# Side-chain replacements in a minibinder for Trichinella prefoldin subunit 6

The target is probable prefoldin subunit 6 from Trichinella, or possibly one domain of it: MGDSSKQLKERLELEILKLQNIQNDIKKQARVRQQVETQYTENHFALEELNLLTDQTVIYKMIGPVLVKHSLAEAKSTITKRLEFIDQEKKRLDDALENTKNEILTQKDKINSLQSKLSGTTAD

The starting design is an 80-residue minibinder: GDYEVEVELAGDIAFVRLIDENGKVTVFMFEADDPDDKITAEQLEEFFEAAIELFGPNNPALQRLLRALMREQIEELRNQ

Predicted starting complex, target first:
Amino acid sequence: MGDSSKQLKERLELEILKLQNIQNDIKKQARVRQQVETQYTENHFALEELNLLTDQTVIYKMIGPVLVKHSLAEAKSTITKRLEFIDQEKKRLDDALENTKNEILTQKDKINSLQSKLSGTTAD
Amino acid sequence: GDYEVEVELAGDIAFVRLIDENGKVTVFMFEADDPDDKITAEQLEEFFEAAIELFGPNNPALQRLLRALMREQIEELRNQ
């Protein structure tokens, strides 16, 4: 009988450690999300600068060791495709953040249940 | 003639604008190798080699471009 109370206390400590790890994970995910947001803003600014140029502007793009002549439309397309890729990364990170939030909620419920069992509290 | 050189760094993309005395703009565009890093010294060296082949080594616009990019690189190192 007393050994089961010791086993519950040990289990509670393990579940609390798991919660701390999940909370550290969400902090890392949020930091990466902010970095991706900064990258999006910078590329969006580059596209805005290209929109100020005329079709008569000569553009060269560096491909490997060679400068290749590009149209303004091709240059805008390059940045637009980069923005689409970065936006998909933002969506994946937002989904991961939501999943980790749900893990935190589930882990907190597990800890609350173990605390109730350890205290011997009956539901009223 | 006289050229104006403008360098714009937008994270992992760099634009270099050469503006001639008539206001005609030529734009060079290149990407950093690592999206988390800015333009590296190696990338600048590759750009200069390509620009030398395009304009020739004694072109005054190339010399202004070199000075502008070297100043930008020195300021970045001081901010580290």
């Amino acid at each position: 009988m007393g050994d089961s109370s010791k086993q519950l206390k040990e289990r509670l400590e393990l579940e609390i450690l798991k919660l701390q790890n999940i909370q550290n994970d969400i902090k890392k995910q949020a930091r990466v999300r902010q970095q991706v947001e900064t990258q999006y803003t910078e590329n969006h600014f580059a596209l805005e600068e290209l929109n100020l140029l005329t079709d008569q502007t000569v553009i060269y793009k560096m491909i490997g060791p060679v400068l290749v002549k590009h149209s303004l439309a091709e240059a805008k397309s390059t940045i637009t495709k980069r923005l689409e890729f970065i936006d998909q990364e933002k969506k994946r990170l937002d989904d991961a953040l939501e999943n980790t939030k749900n893990e935190i909620l589930t882990q907190k419920d597990k800890i609350n249940s173990l605390q109730s069992k350890l205290s011997g509290t009956t539901a009223d | 003639g006289d050229y104006e050189v403008e360098v714009e760094l937008a994270g992992d993309i760099a634009f270099v604008r050469l503006i001639d005395e008539n206001g005609k703009v030529t734009v060079f565009m290149f990407e950093a190798d690592d999206p988390d890093d800015k333009i590296t010294a190696e990338q600048l060296e590759e750009f200069f080699e390509a620009a030398i082949e395009l304009f020739g080594p004694n072109n005054p616009a190339l010399q202004r471009l070199l000075r502008a990019l070297m100043r930008e690189q020195i300021e970045e190192l001081r901010n580290q």

The site includes helical stretches of the target, spanning Q39 to L50 and A75 to I86, along with strand residues V58 to M62 and L67 and nearby loops. Every structure and outcome here is inferred by computation, and none has been measured. Each variant is made from, and compared with, the working design, meaning the best so far. Initially that is the starting design, which the modelling cannot place reliably on the target.

## E8->S and F15->I

What happens with smaller side chains in the binder's first and second strands?

Prediction: The variant comes out ahead and becomes the working design. It settles into a defined position, where S8 hydrogen-bonds to target E49 and I15 rests against target A46. Removing a negative charge near E49 may help, as may trimming a bulky ring, but the two effects cannot be separated.

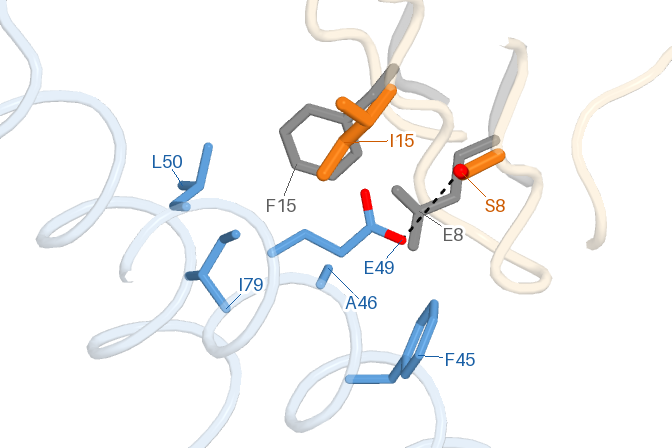
E8->S and F15->I near target F45, A46, E49 and L50, with old side chains gray, new ones orange and target residues blue. The close-ups each come from a single predicted structure, whose polar contacts are dashed; the description keeps to bonds found in a majority of the models.

## G11->A and V27->A

How does the binder fare with alanine in a loop and in its third strand?

Prediction: The two designs come out level, so neither replacement is kept. A11 makes a backbone hydrogen bond to target E42, which glycine only grazes. A27 loses valine's contacts with target L53, T57 and I59 but retains the backbone pairing with V58 and Y60. A gain may be offsetting a loss.

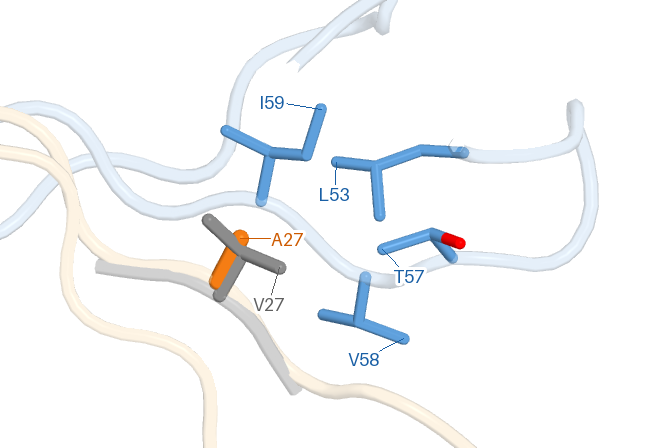
V27->A beside target L53, T57, V58 and I59.

## E31->I

What follows when a third-strand glutamate becomes hydrophobic?

Prediction: Isoleucine comes out ahead and is carried forward. The salt bridges from E31 to target K61 and R82 disappear, while I31 still lies against R82. Binder A32 gains a backbone hydrogen bond to that arginine, and binder P35 also meets it. Isoleucine suits strands and can cover the hydrocarbon part of an arginine, which may outweigh the lost charge pairing.

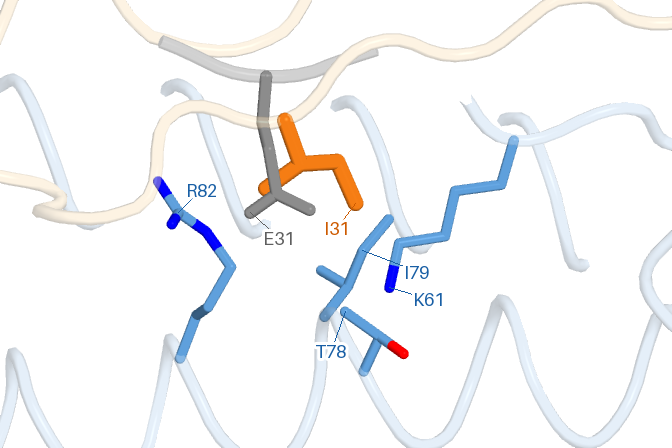
E31->I with target K61, T78, I79 and R82.

## V27->M

What does a longer side chain do at binder position 27?

Prediction: This variant falls far behind and is dropped. V27 nestles among target L53, T57 and I59 while its backbone pairs with V58 and Y60; with methionine, no reliable placement of the binder emerges. Since alanine preserves the pairing, the likely problem is limited room.

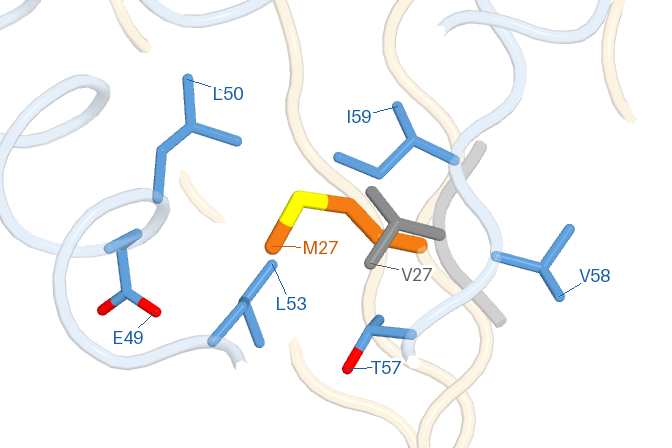
V27->M among target L50, L53, T57, V58 and I59.

## A50->G

What if a methyl group is removed from the binder's first helix?

Prediction: Glycine comes out far behind, so alanine stays. A50 touches target L67, whereas G50 makes no lasting contact, and binder F28 also loses L67. Glycine probably both empties a small hydrophobic space and loosens the helix.

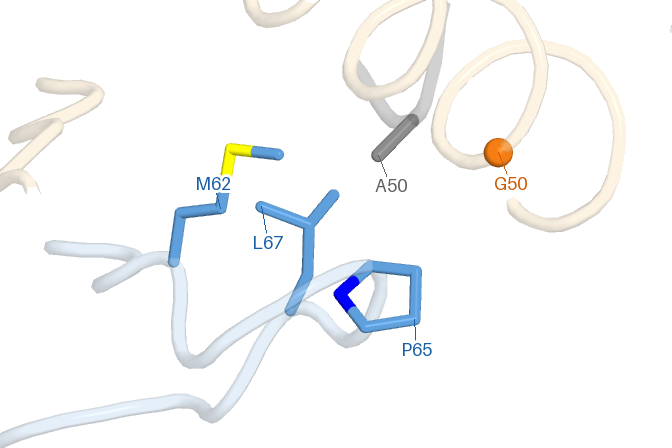
A50->G near target M62, P65 and L67.

## A10->Y

How does an aromatic ring fare in the binder's first strand?

Prediction: Tyrosine moves the design ahead and is retained. Alanine reaches only target E42, but Y10 lies along E42, F45, A46 and E49 and hydrogen-bonds to E49. A broad ring with a polar tip seems well matched to this partly hydrophobic, partly acidic helix face. Elsewhere, binder A50 gains contact with target M62.

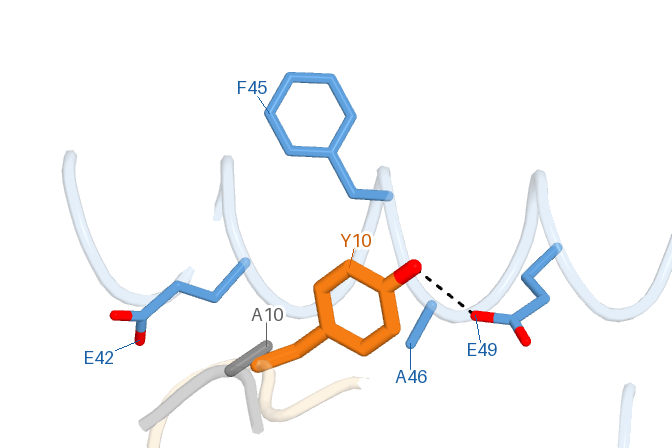
A10->Y against target E42, F45, A46 and E49.

## F47->I

What is the effect of exchanging a ring for a branched side chain in the binder's first helix?

Prediction: The variant comes out behind and is set aside. F47 spans target M62 and L67, while I47 reaches only M62, and binder A50 loses its own contact with M62. This patch appears to need the ring's reach as well as its hydrophobicity.

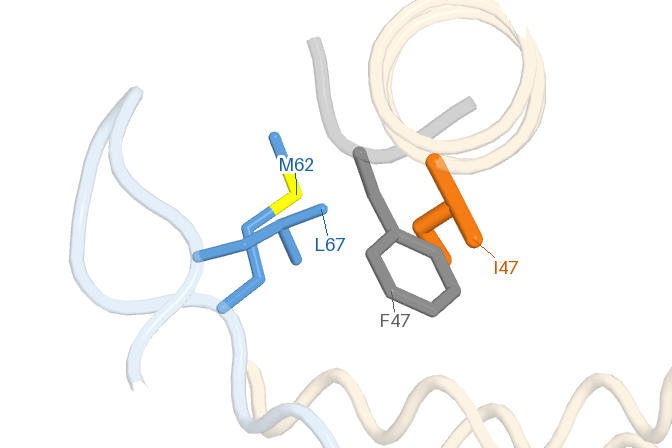
F47->I beside target M62 and L67.

## R17->F and A50->S

How do a second-strand phenylalanine and a helix serine perform together?

Prediction: The pair lands behind the working design, which is unchanged. F17 leans on target E49 and L53, which arginine merely brushes. S50 keeps alanine's contacts with target M62 and L67 and adds a hydrogen bond to the P65 backbone. However, binder V25 loses its backbone pairing with target V58. That loosening may outweigh the local gains, though neither replacement can be singled out.

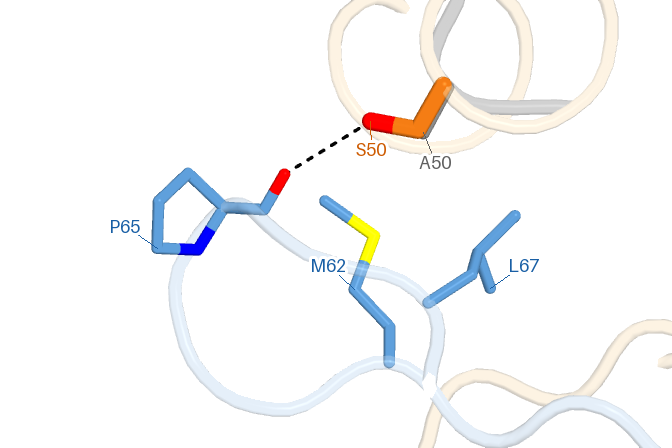
A50->S near target M62, P65 and L67.

## F28->Y and P35->I

What comes of adding a hydroxyl in the binder's third strand and replacing a loop proline?

Prediction: Together they come out far behind, and both are discarded. Y28 meets target Y60 and L67 just as phenylalanine does. I35 touches target R82 and I86 but lacks proline's contact with F85 and backbone hydrogen bond to Q39. Binder A32 also loses its bond to R82. Proline may hold this loop in shape, although the tyrosine could share the blame.

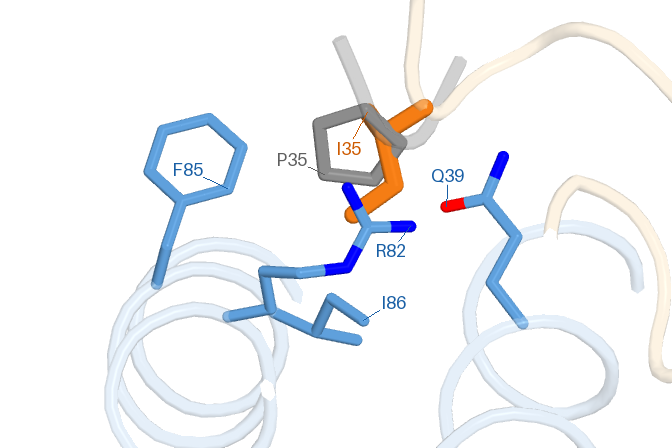
P35->I with target Q39, R82, F85 and I86.

## I13->H and D34->T

What happens with histidine in the binder's second strand and threonine in a loop?

Prediction: The variant is about even and is not adopted. H13 keeps isoleucine's contacts with target N43 and A46, gives up I79 and R82, and hydrogen-bonds to the E42 backbone. Binder Y10 loses its hydrogen bond to target E49, while position 34 only skims R82 either way. The gains and losses seem to balance.

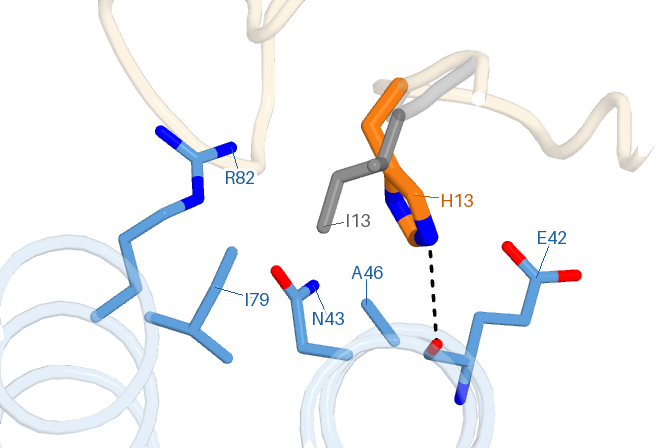
I13->H among target E42, N43, A46, I79 and R82.

## R17->Y and M29->D

How does the binder respond to tyrosine in its second strand and aspartate in its third?

Prediction: This combination ends up far behind and goes no further. Y17 makes fuller contact than arginine with target E49 and L53, including a hydrogen bond to E49. D29 loses methionine's contacts with target L50, K61 and A75 and its backbone bond to M62, keeping the one to Y60. A charge in this largely hydrophobic spot is a plausible cause. Yet binder V25 unpairs from target V58 here as it does in the F17 variant, so position 17 may contribute.

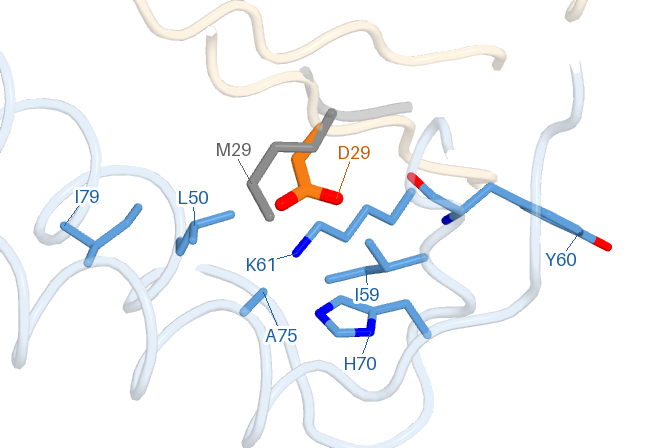
M29->D near target L50, I59, Y60, K61 and A75.

## D12->S

What if a binder loop aspartate loses its charge?

Prediction: Serine comes out ahead and joins the working design. A hydrogen bond to target R82 takes the place of a salt bridge, and binder M29 loses contact with target K61. These contacts do not explain the gain, though a neutral residue may sit more easily near target E42.

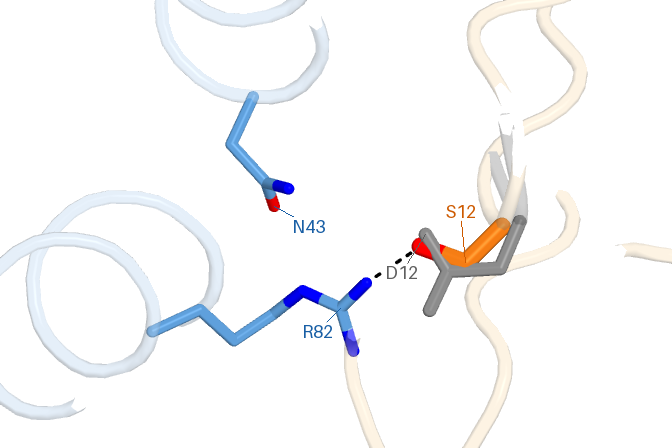
D12->S beside target N43 and R82.

## Y10->D

What does an acidic side chain do at binder position 10?

Prediction: Aspartate puts the variant far behind, so tyrosine remains. Y10 covers target E42, F45 and A46 and hydrogen-bonds to E49; D10 holds no consistent contact. Binder S8 and I15 lose E49 too. Beyond the missing ring, repulsion from the target's glutamates probably adds to the cost.

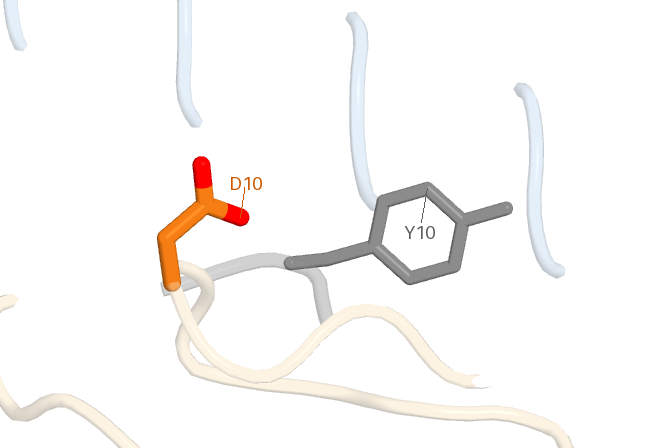
Y10->D, with the old binder laid onto the new pose and no target residue near enough to draw.

## V16->I

What is the effect of slightly enlarging a valine in the binder's second strand?

Prediction: The result is essentially a tie, and valine stays. Neither side chain makes sustained contact with the target, so this conservative exchange presumably leaves the interface alone.

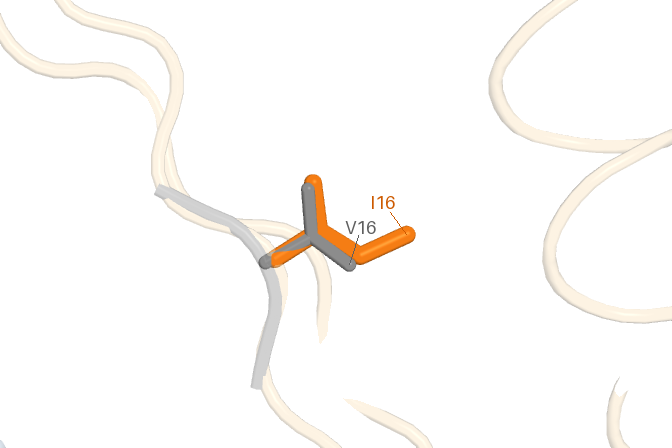
V16->I, with no target residue close enough to show.

## D33->E

How does lengthening an acidic residue in a binder loop play out?

Prediction: The variant is neither ahead nor behind and is not kept. Both side chains only graze target R82, so the extra length yields no salt bridge.

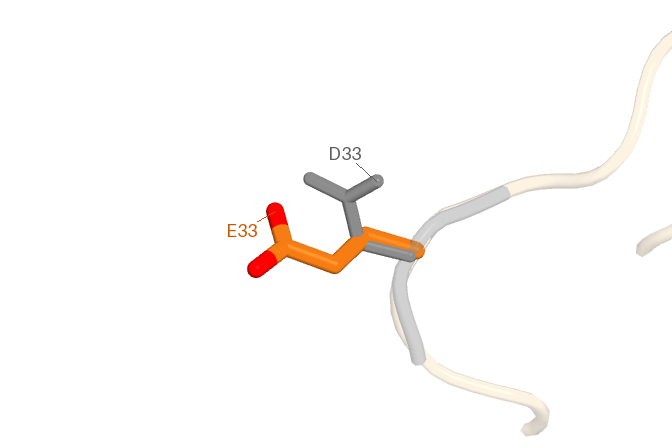
D33->E, with no target residue within drawing range.

## F28->N

What happens when a small amide replaces the ring at binder position 28?

Prediction: Asparagine comes out roughly level, and phenylalanine is retained. N28 keeps contact with target L67 but loses Y60, which binder F55 now touches, perhaps in compensation. Binder V25 also unpairs from target V58, so that loss is not always costly.

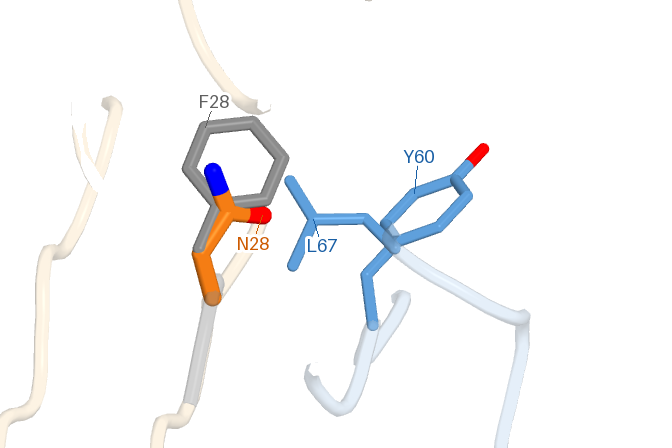
F28->N beside target Y60 and L67.

## G1->S and F55->E

What comes of changing the binder's first residue and placing a charge in its first helix?

Prediction: The pair finishes about even and is not carried forward. Position 1 has no lasting target contact as glycine or serine. F55 has none either, and E55 only brushes target Y60. Both positions appear peripheral.

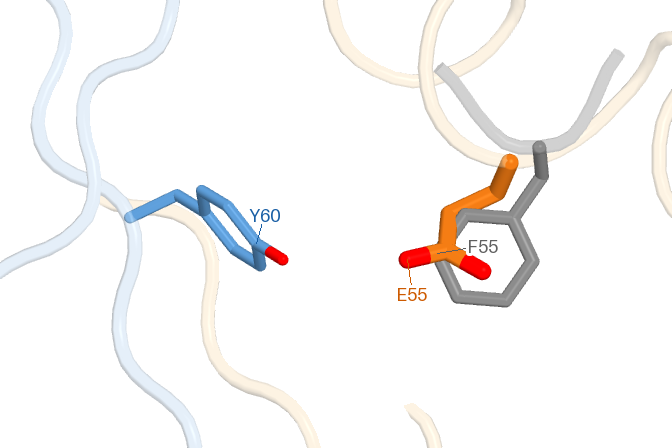
F55->E near target Y60.

## The final design

The best design overall is the D12->S variant, which also carries E8->S, F15->I, E31->I and A10->Y. It comes out far ahead of the start in the prediction, with a confidently modelled interface.

Its sequence is: GDYEVEVSLYGSIAIVRLIDENGKVTVFMFIADDPDDKITAEQLEEFFEAAIELFGPNNPALQRLLRALMREQIEELRNQ

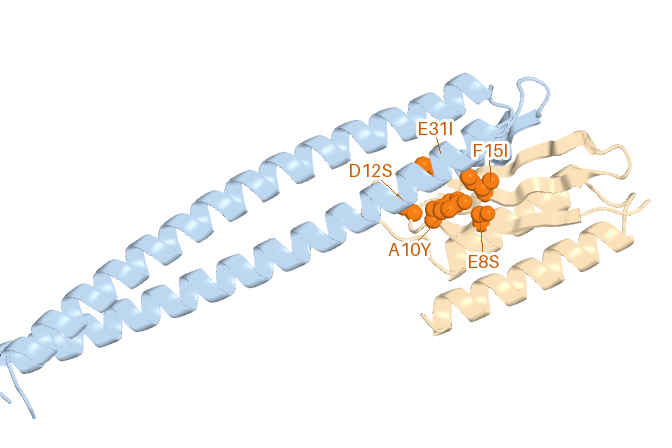
The whole final complex, with the target pale blue, the binder pale orange and side chains that differ from the start as orange spheres.

## What this target wants from a binder

The predictions favor a binder strand that pairs, through V25, V27 and M29, with the backbone of target V58, Y60 and M62. They favor a compact side chain at binder position 27, where methionine is poorly tolerated. A hydrophobic residue at 29 suits target L50 and I59, although the evidence against aspartate comes from a paired replacement.

Against target M62 and L67, the predictions prefer phenylalanine to isoleucine at binder position 47, and alanine to glycine at 50. The ring at 28 appears dispensable.

Along the target's acidic helix face, they favor tyrosine at binder position 10, with S8 and I15 as a pair; in the final model, binder R17 also forms a salt bridge with target E49. Aspartate at 10 is best avoided. Around target R82, binder I31 and S12 are preferred to acidic residues, even at the cost of salt bridges, and binder P35 is prudent to keep. Overall, the predictions favor close-fitting hydrophobic contacts and neutral hydrogen bonds around a well-paired strand.